The binder covered a mostly helical face of an acyl carrier protein from Pseudomonadota, where exposed hydrophobic side chains lay beside acidic ones on the helices and neighbouring loops. It was a 122-residue nanobody, numbered here sequentially along the chain and not by an antibody scheme. All structures and binding outcomes below came from computation, and none was measured.

Target sequence: MLRDLILDFLRQQPELDQQKLATPGVRMKELGLDSLGLVEMLFEVEDRYGFQIEEPMRYADMTLDEVVADLEKAVSARARGPAPEPGSGMADGRLPDASA

Starting nanobody: QVQLQESGGGLVQAGDSLRLSCTTSGSTERFRAMGWFRQAPGEEREFGASITRGRAEMYADSVKGRFTISRDNAKNTVYLQMNSLKAEDTAVYYCAARDDAPRRDGEPSTYWGQGTQVTVSS

Folding the sequences together gives this model.
Amino acid sequence: MLRDLILDFLRQQPELDQQKLATPGVRMKELGLDSLGLVEMLFEVEDRYGFQIEEPMRYADMTLDEVVADLEKAVSARARGPAPEPGSGMADGRLPDASA
Amino acid sequence: QVQLQESGGGLVQAGDSLRLSCTTSGSTERFRAMGWFRQAPGEEREFGASITRGRAEMYADSVKGRFTISRDNAKNTVYLQMNSLKAEDTAVYYCAARDDAPRRDGEPSTYWGQGTQVTVSS
Repeated sequence: MLRDLILDFLRQQPELDQQKLATPGVRMKELGLDSLGLVEMLFEVEDRYGFQIEEPMRYADMTLDEVVADLEKAVSARARGPAPEPGSGMADGRLPDASA
Repeated sequence: QVQLQESGGGLVQAGDSLRLSCTTSGSTERFRAMGWFRQAPGEEREFGASITRGRAEMYADSVKGRFTISRDNAKNTVYLQMNSLKAEDTAVYYCAARDDAPRRDGEPSTYWGQGTQVTVSS
């Protein structure tokens, strides 16, 4: 699950206050995770779910619950919509369904 | 103690290219992620680009398609190739690296370079 992936990453970061990690409402930047650490976390999500995260720095001001909800929404939107492969349909043109 | 040394900054014209280098005092394999950040006068430091040990790349939307981050582990160096430069790219560019080693008391998790100035005139 996406939440478990993020929690596993955060628990492995020696600089984080693990008590704050268990506290609702604490923002990512307040955990002691710097901007590069945040980007590293987002890399783990991209690798697991195979999509590209946009505007990665906006997550710094979010709580863990907000980060999970937003990323779950992005993963869900990718699964519902047509596959983002228009550039890859060159040879046989396996175009996704054009439905909304 | 990890030291990061940036180089390659300078004054260029809009549309020009520059390549920044960041050399570490130890193996780049020790860092889980390395990246480039920038700070224009009067603004907060802003993410530019990052690369992992496994060479996954991430970019701020403002530089995507124009900047390319890369690494040369044999030289302990990370590069930022900056193409199609704009006046808005004018900033001090900082290299950063996240240490994989356990943090000691008083040691940061992320090391920063001193910065290199990039100035793009129109």

At the start, the binder's CDR2 lay against the target's Phe43, and its framework residues Phe37 and Phe47 covered nearby nonpolar surface. In CDR3, Arg98 formed salt bridges with the target's Glu15, Asp34 and Glu40. Every mutation was made in the binder, and each mutant was compared with the best design so far, called the reference.

Lysine in place of Arg32 (CDR1), with threonine in place of Glu57 (CDR2), was predicted to make the binder more potent than the starting design. Lysine kept arginine's salt bridge to the target's Glu40. Threonine, like glutamate, only brushed the target's Phe43, and also grazed its Glu46. Removing a negative charge near that acid may have helped, though neither mutation was tested alone. This mutant became the reference.

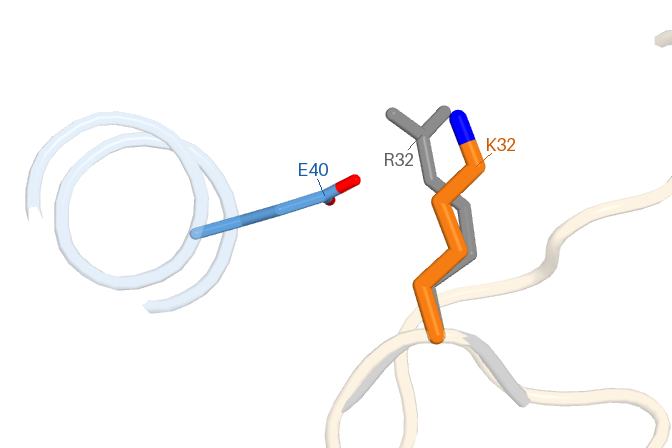
Lysine (new side chain, orange) in place of Arg32 (old, gray) is shown with the target's Glu40 (blue), the old binder laid onto the new pose. In every panel, a dashed line is a polar contact in that particular model; the description keeps to bonds found in a majority of the models.

Serine in place of Lys32, asparagine in place of Ser50, alanine in place of Met58 and leucine in place of Arg103 had a strongly unfavorable predicted effect, and no reliable pose emerged. In the reference, Met58 of CDR2 had rested on the target's Val39, Leu42, Phe43, Glu46 and Pro56. Alanine could hardly span that patch, and serine lacked the charge to pair with the target's Glu40.

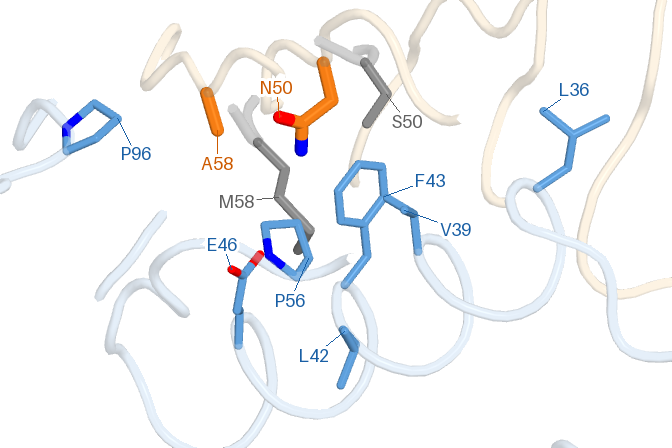
Alanine in place of Met58 and asparagine in place of Ser50 are shown with target residues including Val39, Leu42 and Phe43.

With leucine in place of Met58 and glycine in place of Arg103, predicted affinity stood far below the reference, again without a dependable pose. Arg103 of CDR3 had only skimmed the target's Pro14 and Glu15. Branched leucine may have fitted less well than flexible methionine, but losing a positive charge near an acidic surface could also have mattered.

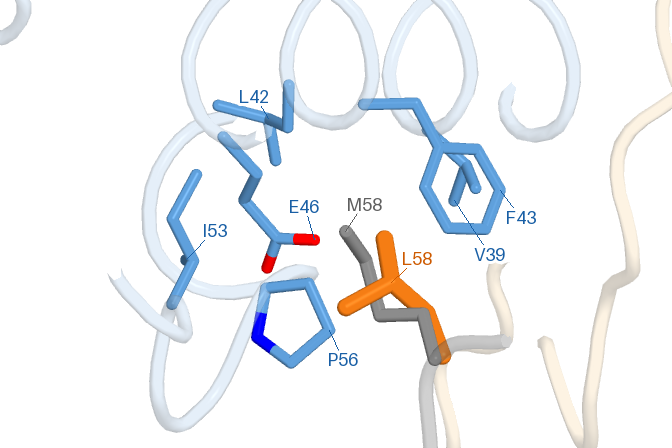
Leucine in place of Met58 is shown with the target's Val39, Leu42, Phe43 and Pro56.

Valine in place of both Ser50 and Ala97, asparagine in place of Ser109 and arginine in place of Thr110 were together detrimental to modelled binding. Val50 added contact with the target's Val39, and Arg110 formed salt bridges with the target's Glu15 and Glu40. However, the pose shifted, and the hydrogen bonds from Ser109 and Thr110 to the target's Glu15 and Asp34 disappeared. Lys32 also lost its salt bridge to the target's Glu40, and Arg98 its bridge to Asp34. The new charge seemed to displace existing pairings.

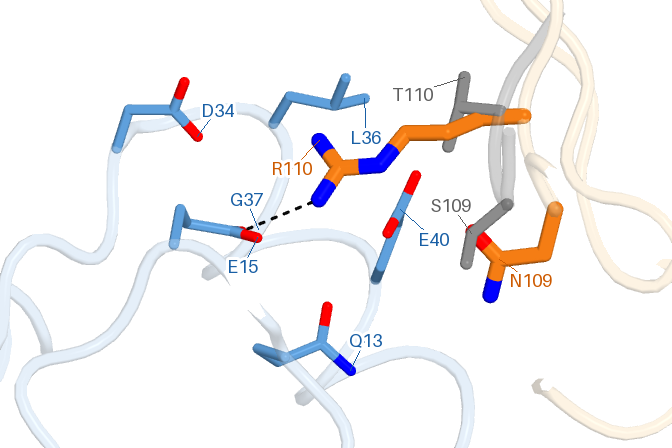
Arginine in place of Thr110 and asparagine in place of Ser109 are shown with the target's Glu15, Asp34 and Glu40, the old binder laid onto the new pose.

Asparagine in place of Ser50, aspartate in place of Ala56, phenylalanine in place of Tyr59 and leucine in place of Arg103 left the binder much less potent in the prediction, with its placement uncertain. Ser50 and Ala56 had both lain against the target's Phe43, where a carboxylate would plausibly be a poor neighbour.

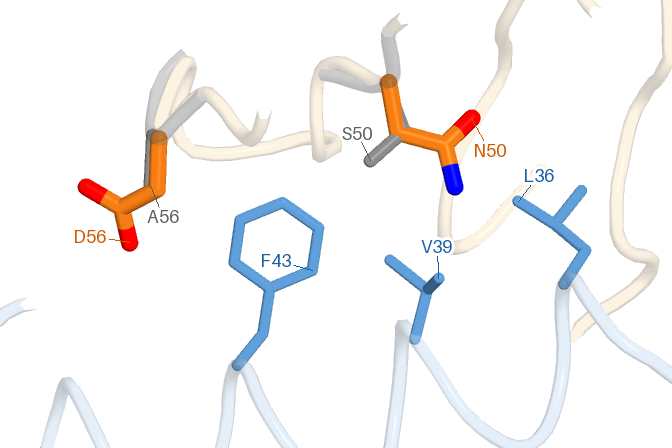
Asparagine in place of Ser50 and aspartate in place of Ala56 are shown with the target's Leu36, Val39 and Phe43, laid onto the earlier pose.

The computed effect of leucine in place of Ile51 (CDR2) and valine in place of Ala96 (CDR3) was unfavorable, and the pose was unresolved. The original residues had made only glancing contact with the target's Phe43 and Leu36, respectively, so the contacts did not explain the loss.

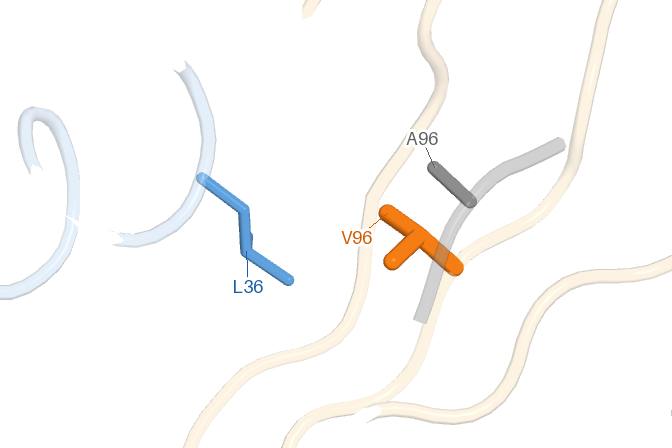
Valine in place of Ala96 is shown with the target's Leu36.

After asparagine in place of Thr110 alone, expected affinity stood below the reference, with no trustworthy pose. Threonine had hydrogen-bonded to the target's Asp34. Asparagine can also donate hydrogen bonds, so the loss suggested that side-chain shape mattered here too.

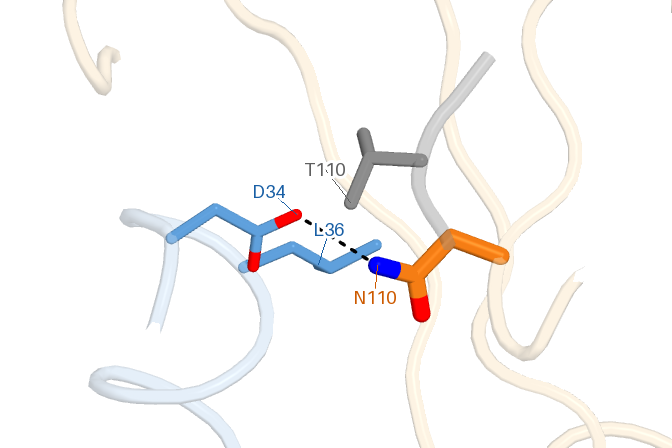
Asparagine in place of Thr110 is shown with the target's Asp34 and Leu36.

Arginine in place of Lys32, serine in place of Ala56, leucine in place of Met58 and asparagine in place of Thr110 were highly detrimental to predicted binding. The model could not place this mutant with confidence. Its modest-looking changes altered the contacts to the target's Glu40, Phe43 and Asp34 at once, and only the mutation at 110 had been tested alone.

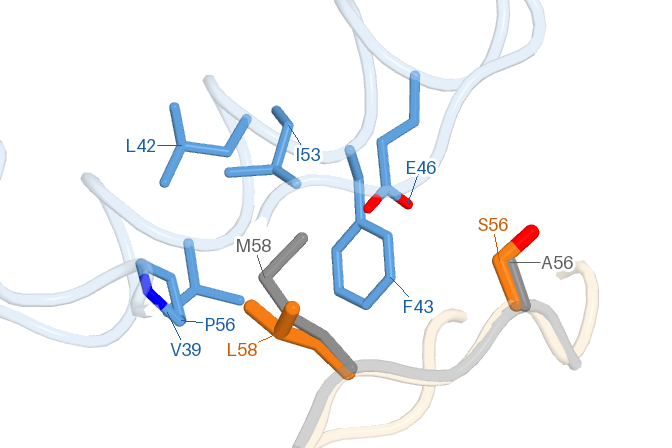
Leucine in place of Met58 and serine in place of Ala56 are shown with the target's Val39, Leu42 and Phe43, laid onto the earlier pose.

Aspartate in place of Ser109 was predicted to render the binder far less potent, and gave no credible pose. The serine had hydrogen-bonded to the target's Glu15. Aspartate probably exchanged that bond for repulsion between two carboxylates.

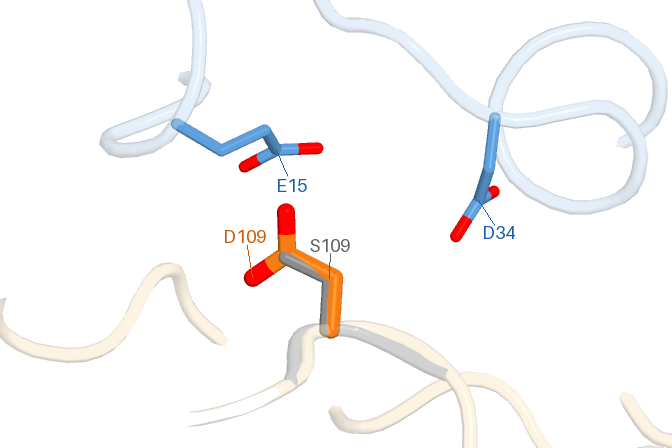
Aspartate in place of Ser109 is shown with the target's Glu15 and Asp34, laid onto the earlier pose.

Proline in place of Lys32, glutamate in place of Asp99, glycine in place of Arg103 and asparagine in place of Thr110 had a very unfavorable modelled effect, leaving the pose in doubt. Asp99 had made no lasting target contact. Proline could not reproduce lysine's salt bridge to the target's Glu40, and the mutant as a whole gave up positive charge against an acidic partner.

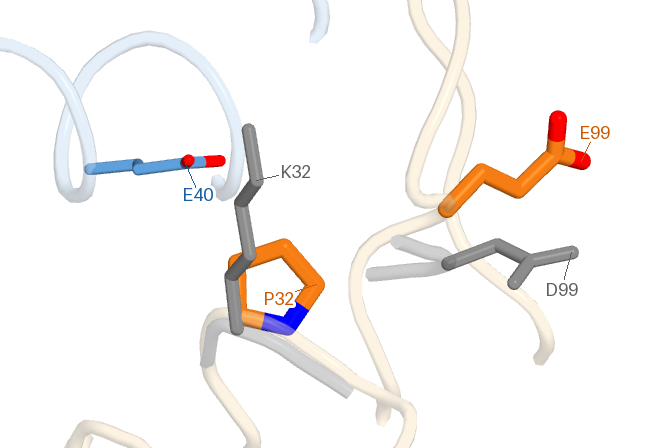
Proline in place of Lys32 and glutamate in place of Asp99 are shown with the target's Glu40, laid onto the earlier pose.

With leucine in place of Ala33, phenylalanine in place of Ser50, tryptophan in place of Met58 and lysine in place of Ser109, computed affinity fell below the reference. No firm pose was found. Ala33 of CDR1 had sat against the target's Leu36, and Ser50 and Met58 against its Phe43, so enlarging them together may have crowded the interface.

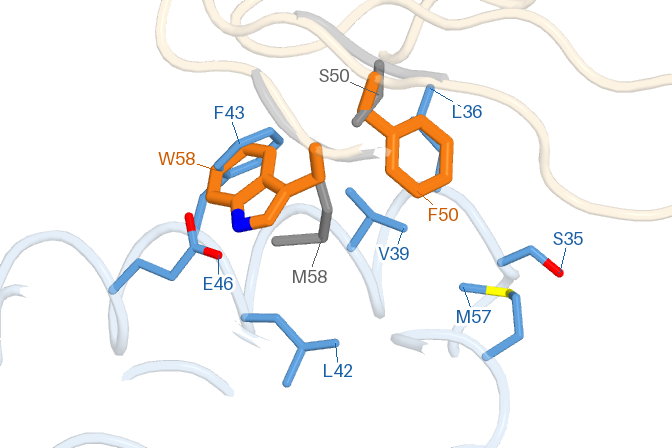
Tryptophan in place of Met58 and phenylalanine in place of Ser50 are shown with the target's Val39, Leu42 and Phe43, laid onto the earlier pose.

Histidine in place of Lys32, valine in place of Ala56, tyrosine in place of Arg98 and lysine in place of Ser109 were detrimental to expected binding, and the pose was unreliable. Besides its salt bridges, Arg98 had hydrogen-bonded to the target's Gln13 and lain against its Leu36 and Gly37. Neutral tyrosine was unlikely to replace that network, though its share of the loss was not isolated.

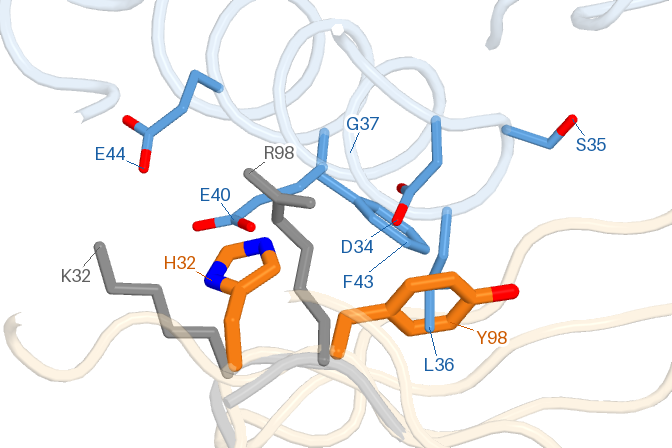
Tyrosine in place of Arg98 and histidine in place of Lys32 are shown with the target's Asp34, Glu40 and Glu44, laid onto the earlier pose.

Lysine in place of Arg53, leucine in place of Met58, glutamate in place of Asp99 and glycine in place of Arg103 made the binder much less potent in the model, with no settled pose. Neither Arg53 nor Asp99 had held steady contact with the target. The other two mutations had already fared about as poorly as a pair.

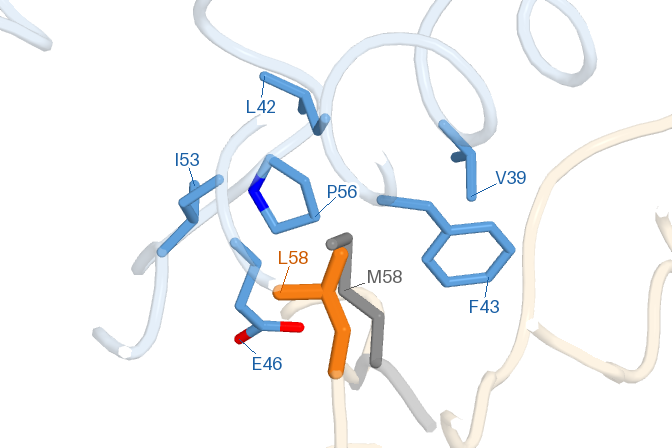
Leucine in place of Met58 is shown with the target's Leu42, Phe43, Ile53 and Pro56.

Asparagine in place of Thr52, in CDR2, had a strongly favorable predicted effect. Like threonine, it rested on the target's Phe43, so the local contact did not explain the gain. Elsewhere, Met58 now reached the target's Ile53, and framework Asp61 no longer lay close to the target's like-charged Glu54. A subtle reseating of the binder may have been responsible. This mutant became the reference.

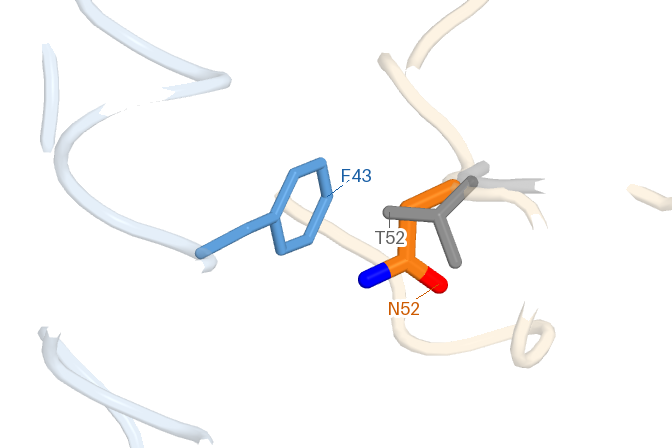
Asparagine in place of Thr52 is shown with the target's Phe43.

After glutamate in place of Met58, modelled affinity stood far below the new reference. Glutamate still touched the target's Phe43 and Pro56, but lost its Leu42 and Ile53 and brought negative charge close to its Glu46. This single mutation gave the clearest evidence that the position suited a nonpolar side chain.

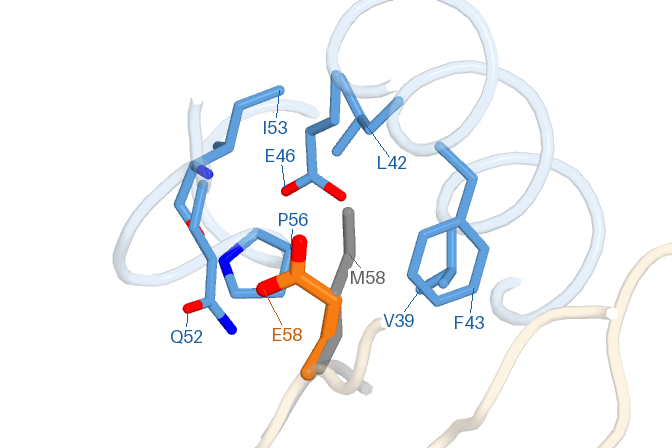
Glutamate in place of Met58 is shown with the target's Leu42, Phe43, Glu46 and Ile53.

Asparagine in place of Thr110, tried on the new reference, was again detrimental to predicted binding. It kept the hydrogen bond to the target's Asp34 but lost threonine's packing against the target's Leu36. Threonine's methyl group may therefore have been useful alongside its hydroxyl.

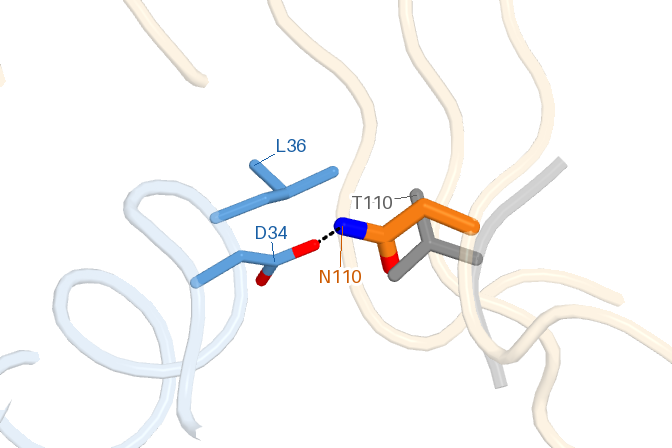
Asparagine in place of Thr110 is shown beside the target's Asp34 and Leu36.

Lysine in place of Ala33 and valine in place of Met58 were expected to render the binder far less potent, and no convincing pose resulted. Lysine put a charge where alanine had met the target's hydrophobic Leu36, while valine was probably too short to cover methionine's patch.

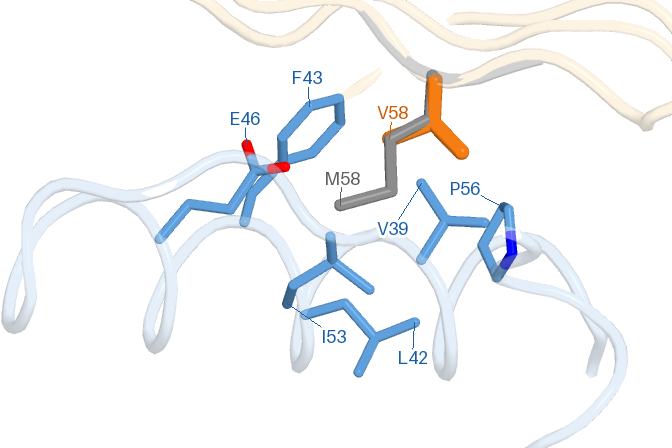
Valine in place of Met58 is shown with the target's Leu42, Phe43 and Ile53, laid onto the earlier pose.

Asparagine in place of Ile51, phenylalanine in place of both Met58 and Tyr59, and serine in place of Ala96 had a strongly unfavorable computed effect, with the pose undetermined. Of the original residues, only Met58 had made substantial target contact. A rigid ring may have fitted poorly there, though a polar residue at the usually inward-facing position 51 could also have unsettled CDR2.

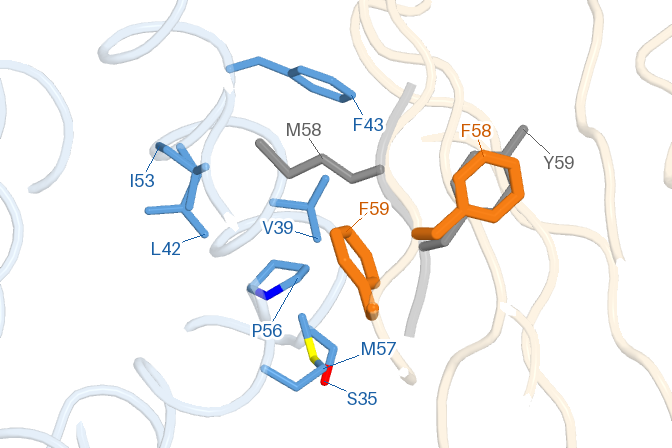
Phenylalanine in place of both Met58 and Tyr59 is shown with the target's Phe43, Pro56 and Met57, laid onto the earlier pose.

With valine in place of Ala33, leucine in place of Met34, glycine in place of Arg55 and aspartate in place of Gly106, predicted affinity stood above the reference. Valine kept alanine's contact with the target's Leu36 and extended it to Glu40 and Phe43. Leu34, like methionine, only grazed the target's Leu36, and binder positions 55 and 106 had no steady contact before or after. Fuller packing by valine was a plausible but unisolated cause. All four mutations were kept.

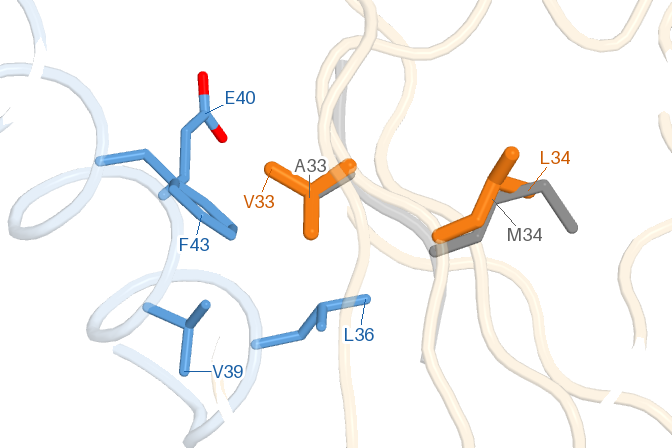
Valine in place of Ala33 and leucine in place of Met34 are shown with the target's Leu36, Val39, Glu40 and Phe43.

That mutant was the best design overall, predicted to bind far better than the starting nanobody, with moderate confidence in its interface. It carried Lys32, Val33, Leu34, Asn52, Gly55, Thr57 and Asp106.

Final nanobody: QVQLQESGGGLVQAGDSLRLSCTTSGSTERFKVLGWFRQAPGEEREFGASINRGGATMYADSVKGRFTISRDNAKNTVYLQMNSLKAEDTAVYYCAARDDAPRRDDEPSTYWGQGTQVTVSS

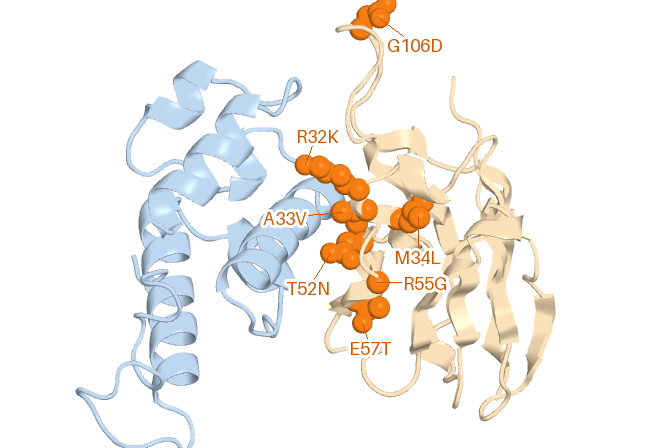
The final complex is shown with the target pale blue, the binder pale orange and the side chains that differ from the start as orange spheres.

On the target's hydrophobic patch, the predictions favored a flexible nonpolar side chain at binder position 58, reaching the target's Leu42, Phe43, Ile53 and Pro56. Every mutant lacking that methionine fared worse, though most carried other mutations. Around the target's Phe43 and Leu36, they favored compact residues: Asn52, supported by a single mutation, together with Val33, Ser50 and Ala56. The framework's Phe37 and Phe47 added nonpolar cover but were never varied.

On the acidic side, the best design kept Arg98 among the target's Glu15, Asp34 and Glu40, and Lys32 paired with its Glu40 and Glu44. Small hydroxyl side chains at binder positions 109 and 110 served the target's Glu15 and Asp34. The predictions argued against acids at binder positions 58 and 109, asparagine at 110 and, less directly, added bulk over the hydrophobic patch or new charges that disturbed existing salt bridges.